# Editing a nanobody against SecB

The target was the bacterial preprotein translocase subunit SecB.

Target sequence: MQMRREGERMGNYNSILNLQKLVFDRIEFDRKGFKNTQELKFELQVQIGLNEDDTYKVTLVLKGTKQDEYNIDISLSGFFRVEGQVEDKTVQDLIKKNAVAILMPYLRSELTLLTAQPDTDSVVLPPFNINKMFGN

Starting nanobody, numbered sequentially rather than by an antibody scheme: EVQLVESGGGLVQPGGSLTLSCAASGFTISSDIMAWYRQAPGKKRELVAAIFEKNFLLYMDSVKGRFTISRDNAKNSVYLQMNSLRAEDTAVYYCARYASPDSDEPSWGQGTLVTVSS

Predicted starting complex, target first:
Amino acid sequence: MQMRREGERMGNYNSILNLQKLVFDRIEFDRKGFKNTQELKFELQVQIGLNEDDTYKVTLVLKGTKQDEYNIDISLSGFFRVEGQVEDKTVQDLIKKNAVAILMPYLRSELTLLTAQPDTDSVVLPPFNINKMFGN
Amino acid sequence: EVQLVESGGGLVQPGGSLTLSCAASGFTISSDIMAWYRQAPGKKRELVAAIFEKNFLLYMDSVKGRFTISRDNAKNSVYLQMNSLRAEDTAVYYCARYASPDSDEPSWGQGTLVTVSS
Repeated sequence: MQMRREGERMGNYNSILNLQKLVFDRIEFDRKGFKNTQELKFELQVQIGLNEDDTYKVTLVLKGTKQDEYNIDISLSGFFRVEGQVEDKTVQDLIKKNAVAILMPYLRSELTLLTAQPDTDSVVLPPFNINKMFGN
Repeated sequence: EVQLVESGGGLVQPGGSLTLSCAASGFTISSDIMAWYRQAPGKKRELVAAIFEKNFLLYMDSVKGRFTISRDNAKNSVYLQMNSLRAEDTAVYYCARYASPDSDEPSWGQGTLVTVSS
């Protein structure tokens, strides 16, 4: 299956957030047992960094634990270039609102795939509109 | 009527700890998205952490490993445990509630001030 490369217009500010590449830095599933009634806990961390060549690295780190069943550790990075003339403060808002939203479906799909095994409850990340949350 | 009341703010030294509480009324928090935001002087309000259904947690990089969001459905309350506090954590902290993922604006609390200073 060929992954679609993403070079797309983002936002209403006459600027373009251009996805250069997307990689999974880490995909770990460590099975300790099978389906149980223990509490499932997932933590998502959003990291944003600026490289010297004006590309932004946005990383989603998802860590999950279900006691006596599994541990999950997924790290997904997208590398973005902002085209056009945009102030630094506006660039940070643009990245938070749009880059995370671009990356989230890939993370969601990988988590679902990893947990769609026999004797394991499938996990789908809850829907949420990241643009609205970061924009508030 | 929906109300969110934050408490637990105060003055603390760098490296110290505080626990913020957000007591909710007029709705049940168990299935809503609850979040903590902060606004430092002269800065735009920013998301700090959020808790979603099914114990899915979100943290911004600046606070990951130091702050922990949690909720207690029996007390209809959300908490923010803040450890290893730094001067840059000084801000008014706001509790926020999103009734659904599609909500444009959350319900806001009045805020509680956290000052981290020597």

All structures and outcomes here were predicted rather than measured, and real binding may differ.

## The CDR2 strand and the CDR3 loop

Under Y59W, the first substitution, the binder's predicted affinity moved downward. Tyr59 in CDR2 had rested against the target's Glu43 while its backbone hydrogen-bonded to Leu44 and Val46 of the same target strand. Tryptophan leaned on target Gln45 instead and lost the bond to Val46, and the binder's Asn55 lost its backbone bond to target Phe42. The larger ring may have disturbed the pairing of the strands.

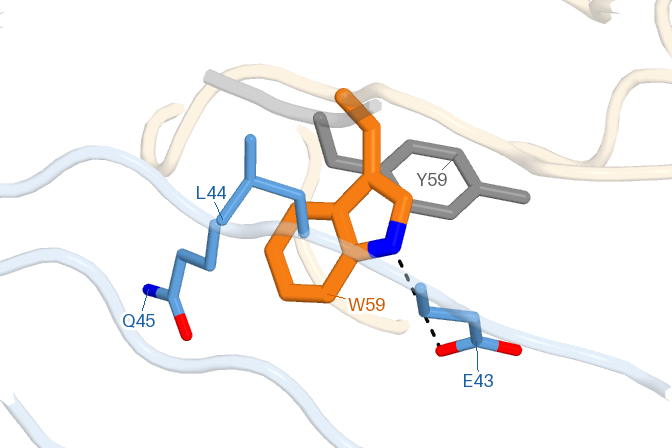
Y59W beside target Glu43, Leu44 and Gln45, with the old side chain gray, the new one orange and the target's residues blue. Each close-up shows one of several predicted models, with close polar atoms joined by dashes; the text goes by what most predictions agree on, which may be fewer bonds.

When the starting binder was edited by D102L, it was predicted to bind about as strongly. Asp102 in CDR3 had made a backbone hydrogen bond to target Lys132, whereas leucine only grazed target Asn129. The binder's Asp104 lost its salt bridge to Lys132, but its Pro101 gained a backbone bond to Asn129. These changes may have offset one another, and the substitution was not kept.

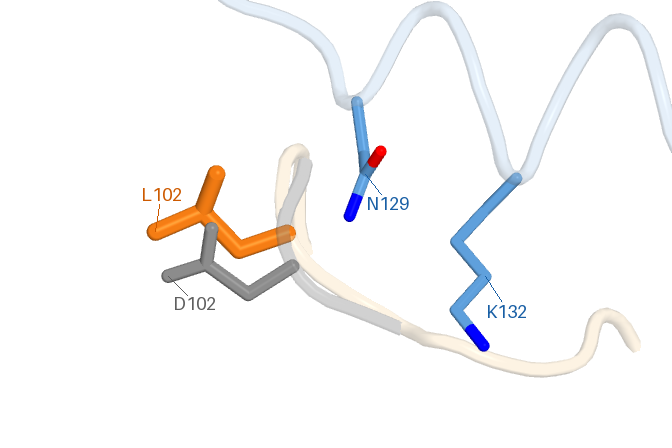
D102L with target Asn129 and Lys132.

Carrying Y98W, the binder was essentially unchanged in modelled binding relative to the running best. Tyr98 in CDR3 had touched target Met133 and hydrogen-bonded to target Asn136. Tryptophan stayed on Met133 and exchanged the hydrogen bond for contact with target Lys132. The larger ring brought no net advantage, so tyrosine stayed.

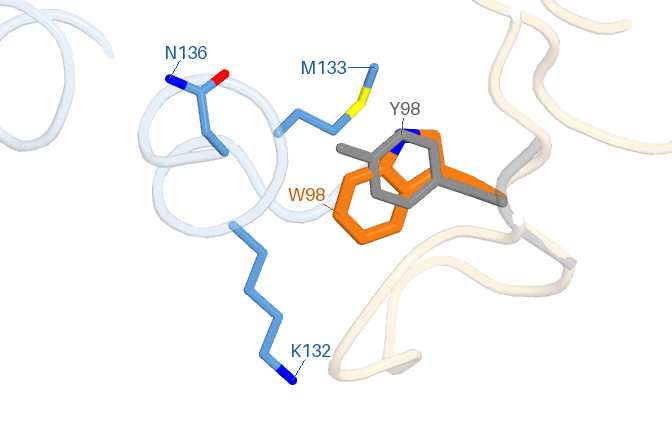
Y98W with target Lys132, Met133 and Asn136.

## CDR2 between the target's strand and loop

Under Y59G, computed affinity fell. Glycine preserved the backbone bonds to target Leu44 and Val46 but had no side chain to lay against Glu43. The binder's Asp61 also lost its hydrogen bond to target Gln45. Backbone pairing alone seemed insufficient here, and glycine's flexibility may have added a cost. The starting design remained the running best.

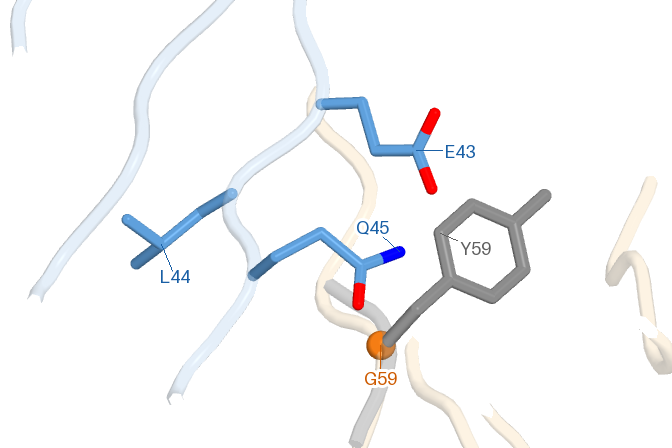
Y59G with target Glu43, Leu44 and Gln45.

Edited by F56L, the binder was expected to hold the target about as strongly as before. Phe56 in CDR2 had sat among the target's hydrophobic Phe42, Leu44, Leu62, Leu125, Pro126 and Phe128. Leucine no longer reached Leu44 or Leu62 but retained the others, while the binder's Glu53 and Asn55 picked up contacts nearby. A smaller nonpolar side chain apparently sufficed, though it was not carried forward.

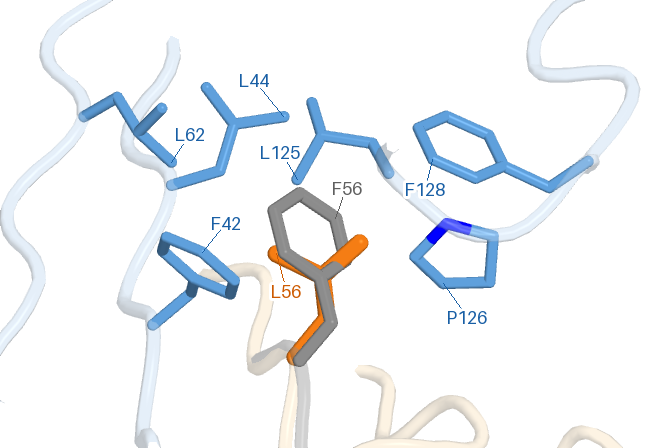
F56L among target Phe42, Leu44, Leu62, Leu125, Pro126 and Phe128.

With F52L, the binder improved on the running best in predicted binding. Phe52 in CDR2 had lain against target Pro126, Phe128 and Met133, and leucine kept Phe128 and Met133. The binder's Glu53 now met Pro126, and its Lys54 formed a salt bridge with target Glu39, which lost its hydrogen bond to the binder's Asn55. A smaller side chain that was still hydrophobic may have let the loop settle more comfortably. This design became the running best.

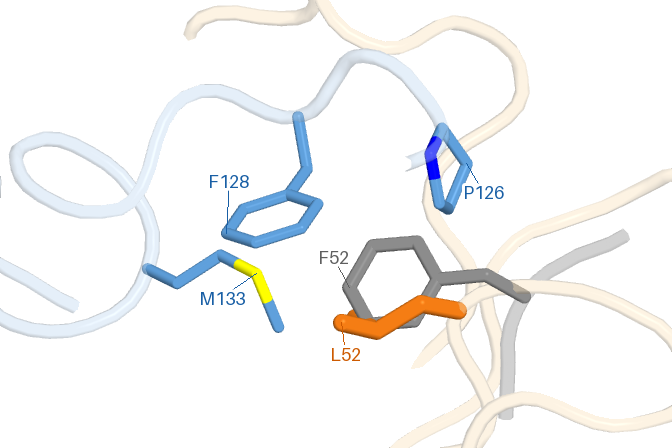
F52L with target Pro126, Phe128 and Met133.

Under N55I, added to the F52L design, modelled affinity dropped. Asn55 in CDR2 had touched target Leu40 and Lys41 and made a backbone bond with target Phe42. Isoleucine kept all but the Lys41 contact. Elsewhere, the binder's Lys54 lost its salt bridge and its Glu53 left target Pro126. Asparagine adopts turn conformations more readily than the branched isoleucine does, which might explain these shifts. The substitution was discarded.

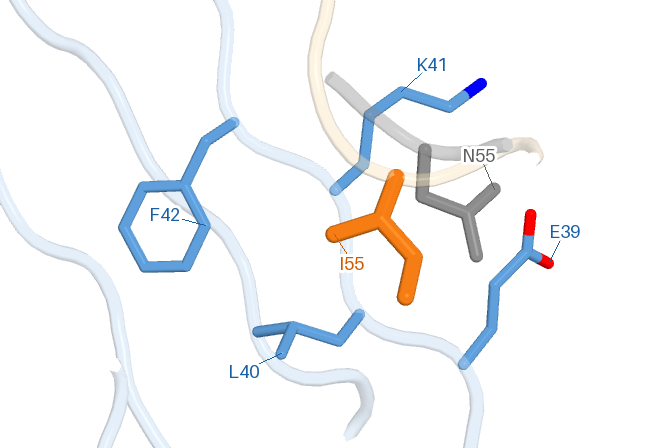
N55I with target Glu39, Leu40, Lys41 and Phe42.

When the running best was edited by Y59R, it was predicted to bind less strongly. Arginine retained tyrosine's contacts and even added a salt bridge to target Glu43. However, the binder's Lys54 lost its own bridge to target Glu39, and its Asn55 lost the backbone bond to target Phe42. The new charge pair apparently could not pay for the disturbance elsewhere. Tyrosine stayed, having fared better than a bulkier, a smaller and a charged replacement.

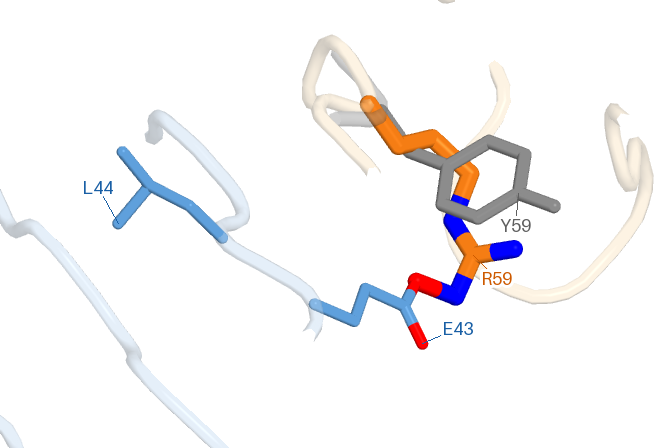
Y59R with target Glu43 and Leu44.

Carrying E53W, the binder was level with the running best in computed binding. Glu53 in CDR2 had touched only target Pro126, while tryptophan spread onto the neighboring Leu125 and Phe128 as well. The contacts did not explain why this broader hydrophobic coverage brought no gain, and glutamate was retained.

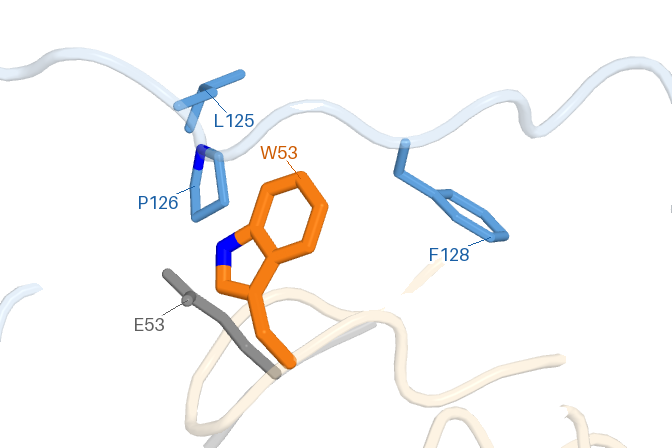
E53W with target Leu125, Pro126 and Phe128.

Under L52R, predicted affinity moved sharply downward. Leu52 had nestled against target Phe128 and Met133. Arginine lay along target Pro126 and Phe128 and hydrogen-bonded to the backbone of Pro127, but left Met133. The binder also lost the Lys54 salt bridge and the contact of its Met60 with target Val46. Placing a charge on this nonpolar patch probably cost more than the hydrogen bond returned, and leucine stayed.

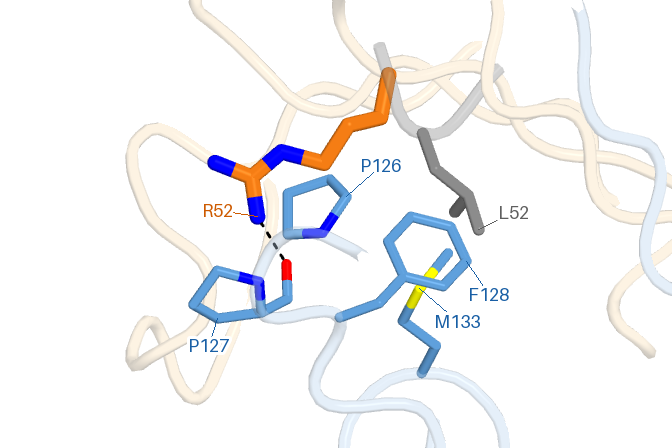
L52R with target Pro126, Pro127, Phe128 and Met133.

Edited by L58D in the next round, the binder was expected to bind far less strongly. Leu58 in CDR2 had rested on target Leu44, between binder residues that paired with the target's backbone. The variant could not be placed reliably on the target, so its contacts were unknown. One plausible reading was that aspartate would have to shed water to lie against a hydrophobic surface, an expensive step for a charged group. The running best stood.

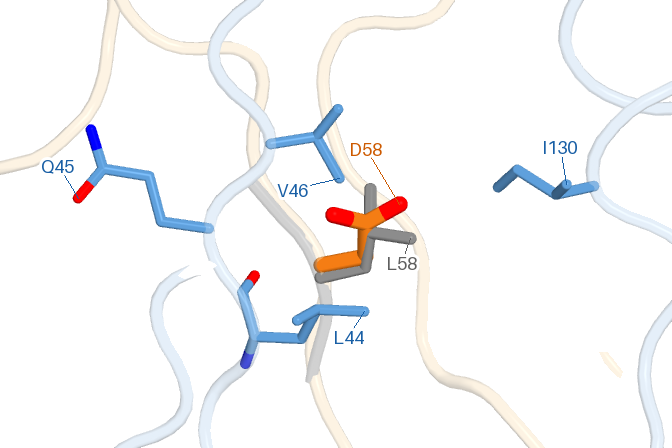
L58D, with the variant laid onto the earlier design's pose, near target Leu44, Gln45, Val46 and Ile130.

With F56M, the binder roughly matched the running best in modelled binding. Methionine held on to target Phe42, Leu44 and Leu125 but gave up Leu62, Pro126 and Phe128. The binder's Lys54 salt bridge and Asn55 backbone bond also disappeared without an evident penalty. As with leucine, the result suggested that position 56 did not require an aromatic ring, though phenylalanine was kept.

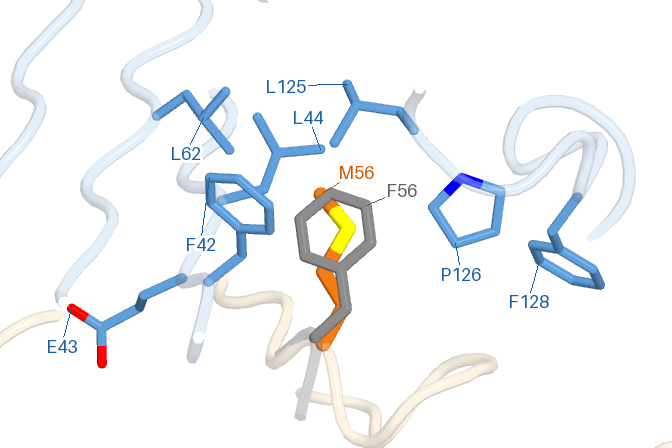
F56M among target Phe42, Leu44, Leu62, Leu125, Pro126 and Phe128.

Under L58Y, computed affinity declined. Tyrosine kept leucine's contact with target Leu44 and reached further, to target Ile130 and Phe134. Yet target Val46 lost both its backbone bond to the binder's Tyr59 and its contact with the binder's Met60. The ring may have wedged that end of the paired strands apart, so that extra side-chain contact came at the backbone's expense. Leu58 was retained.

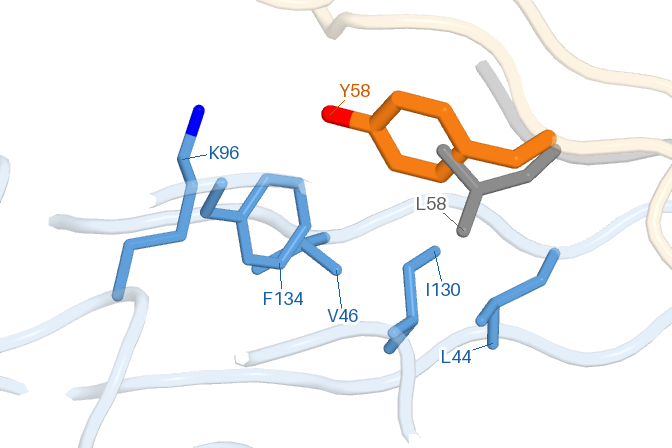
L58Y with target Leu44, Val46, Lys96, Ile130 and Phe134.

## CDR3 and the target's C-terminal helix

When the F52L design was edited by Y98M, it was predicted to bind more strongly. Methionine kept tyrosine's contact with target Met133 and dropped the hydrogen bond to target Asn136. The binder's Ala50 now met Met133, its Leu52 shifted from Met133 to target Pro126, and its Asp104 traded a salt bridge with target Lys132 for a backbone hydrogen bond. A flexible nonpolar chain may have fitted around Met133 better than the rigid rings of tyrosine or tryptophan. The design with both substitutions became the running best.

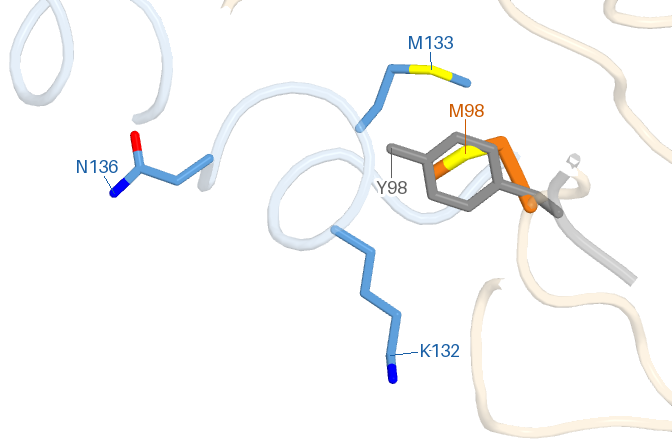
Y98M with target Lys132, Met133 and Asn136.

Carrying A99P, the binder was about equal to this new running best in predicted binding. Ala99 in CDR3 had made no lasting contact with the target, whereas proline leaned against target Lys132. That contact seemed to add little, and the substitution was not kept.

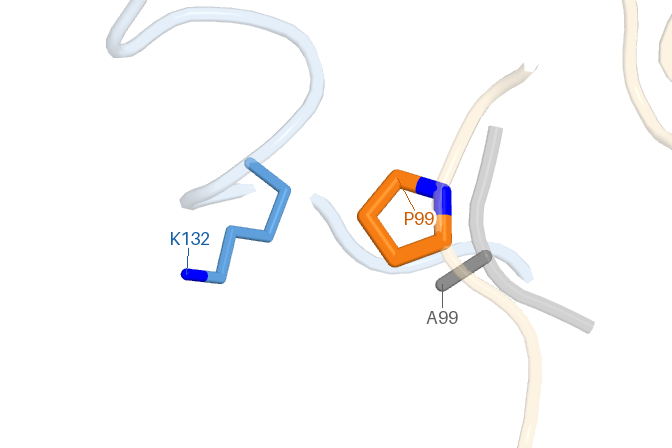
A99P with target Lys132.

## The interface as a whole

The best design combined F52L and Y98M. It was predicted to bind far better than the starting nanobody, and its interface was modelled with confidence.

Its sequence: EVQLVESGGGLVQPGGSLTLSCAASGFTISSDIMAWYRQAPGKKRELVAAILEKNFLLYMDSVKGRFTISRDNAKNSVYLQMNSLRAEDTAVYYCARMASPDSDEPSWGQGTLVTVSS

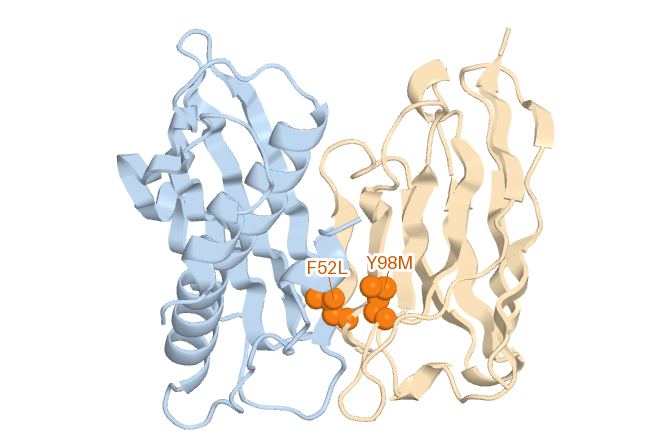
The whole final complex, with the target pale blue, the binder pale orange and the substituted side chains, Leu52 and Met98, as orange spheres.

The predictions favored a binder whose residues 55, 57, 59 and 61 paired their backbones with the target strand from Phe42 to Val46. Within that stretch, they preferred asparagine to isoleucine at 55, leucine at 58 against target Leu44, and tyrosine at 59 against target Glu43. Binder position 56 accepted phenylalanine, leucine or methionine in its hydrophobic pocket. Against target Pro126, Phe128 and Met133, the predictions favored nonpolar side chains without rings: leucine at binder position 52 and methionine at 98.

The changes they disfavored most were charges on the hydrophobic face, namely arginine at 52 and aspartate at 58, followed by replacements that appeared to crowd or loosen the paired strand. Extra contacts alone did not ensure better predicted binding, and both retained substitutions made a side chain smaller.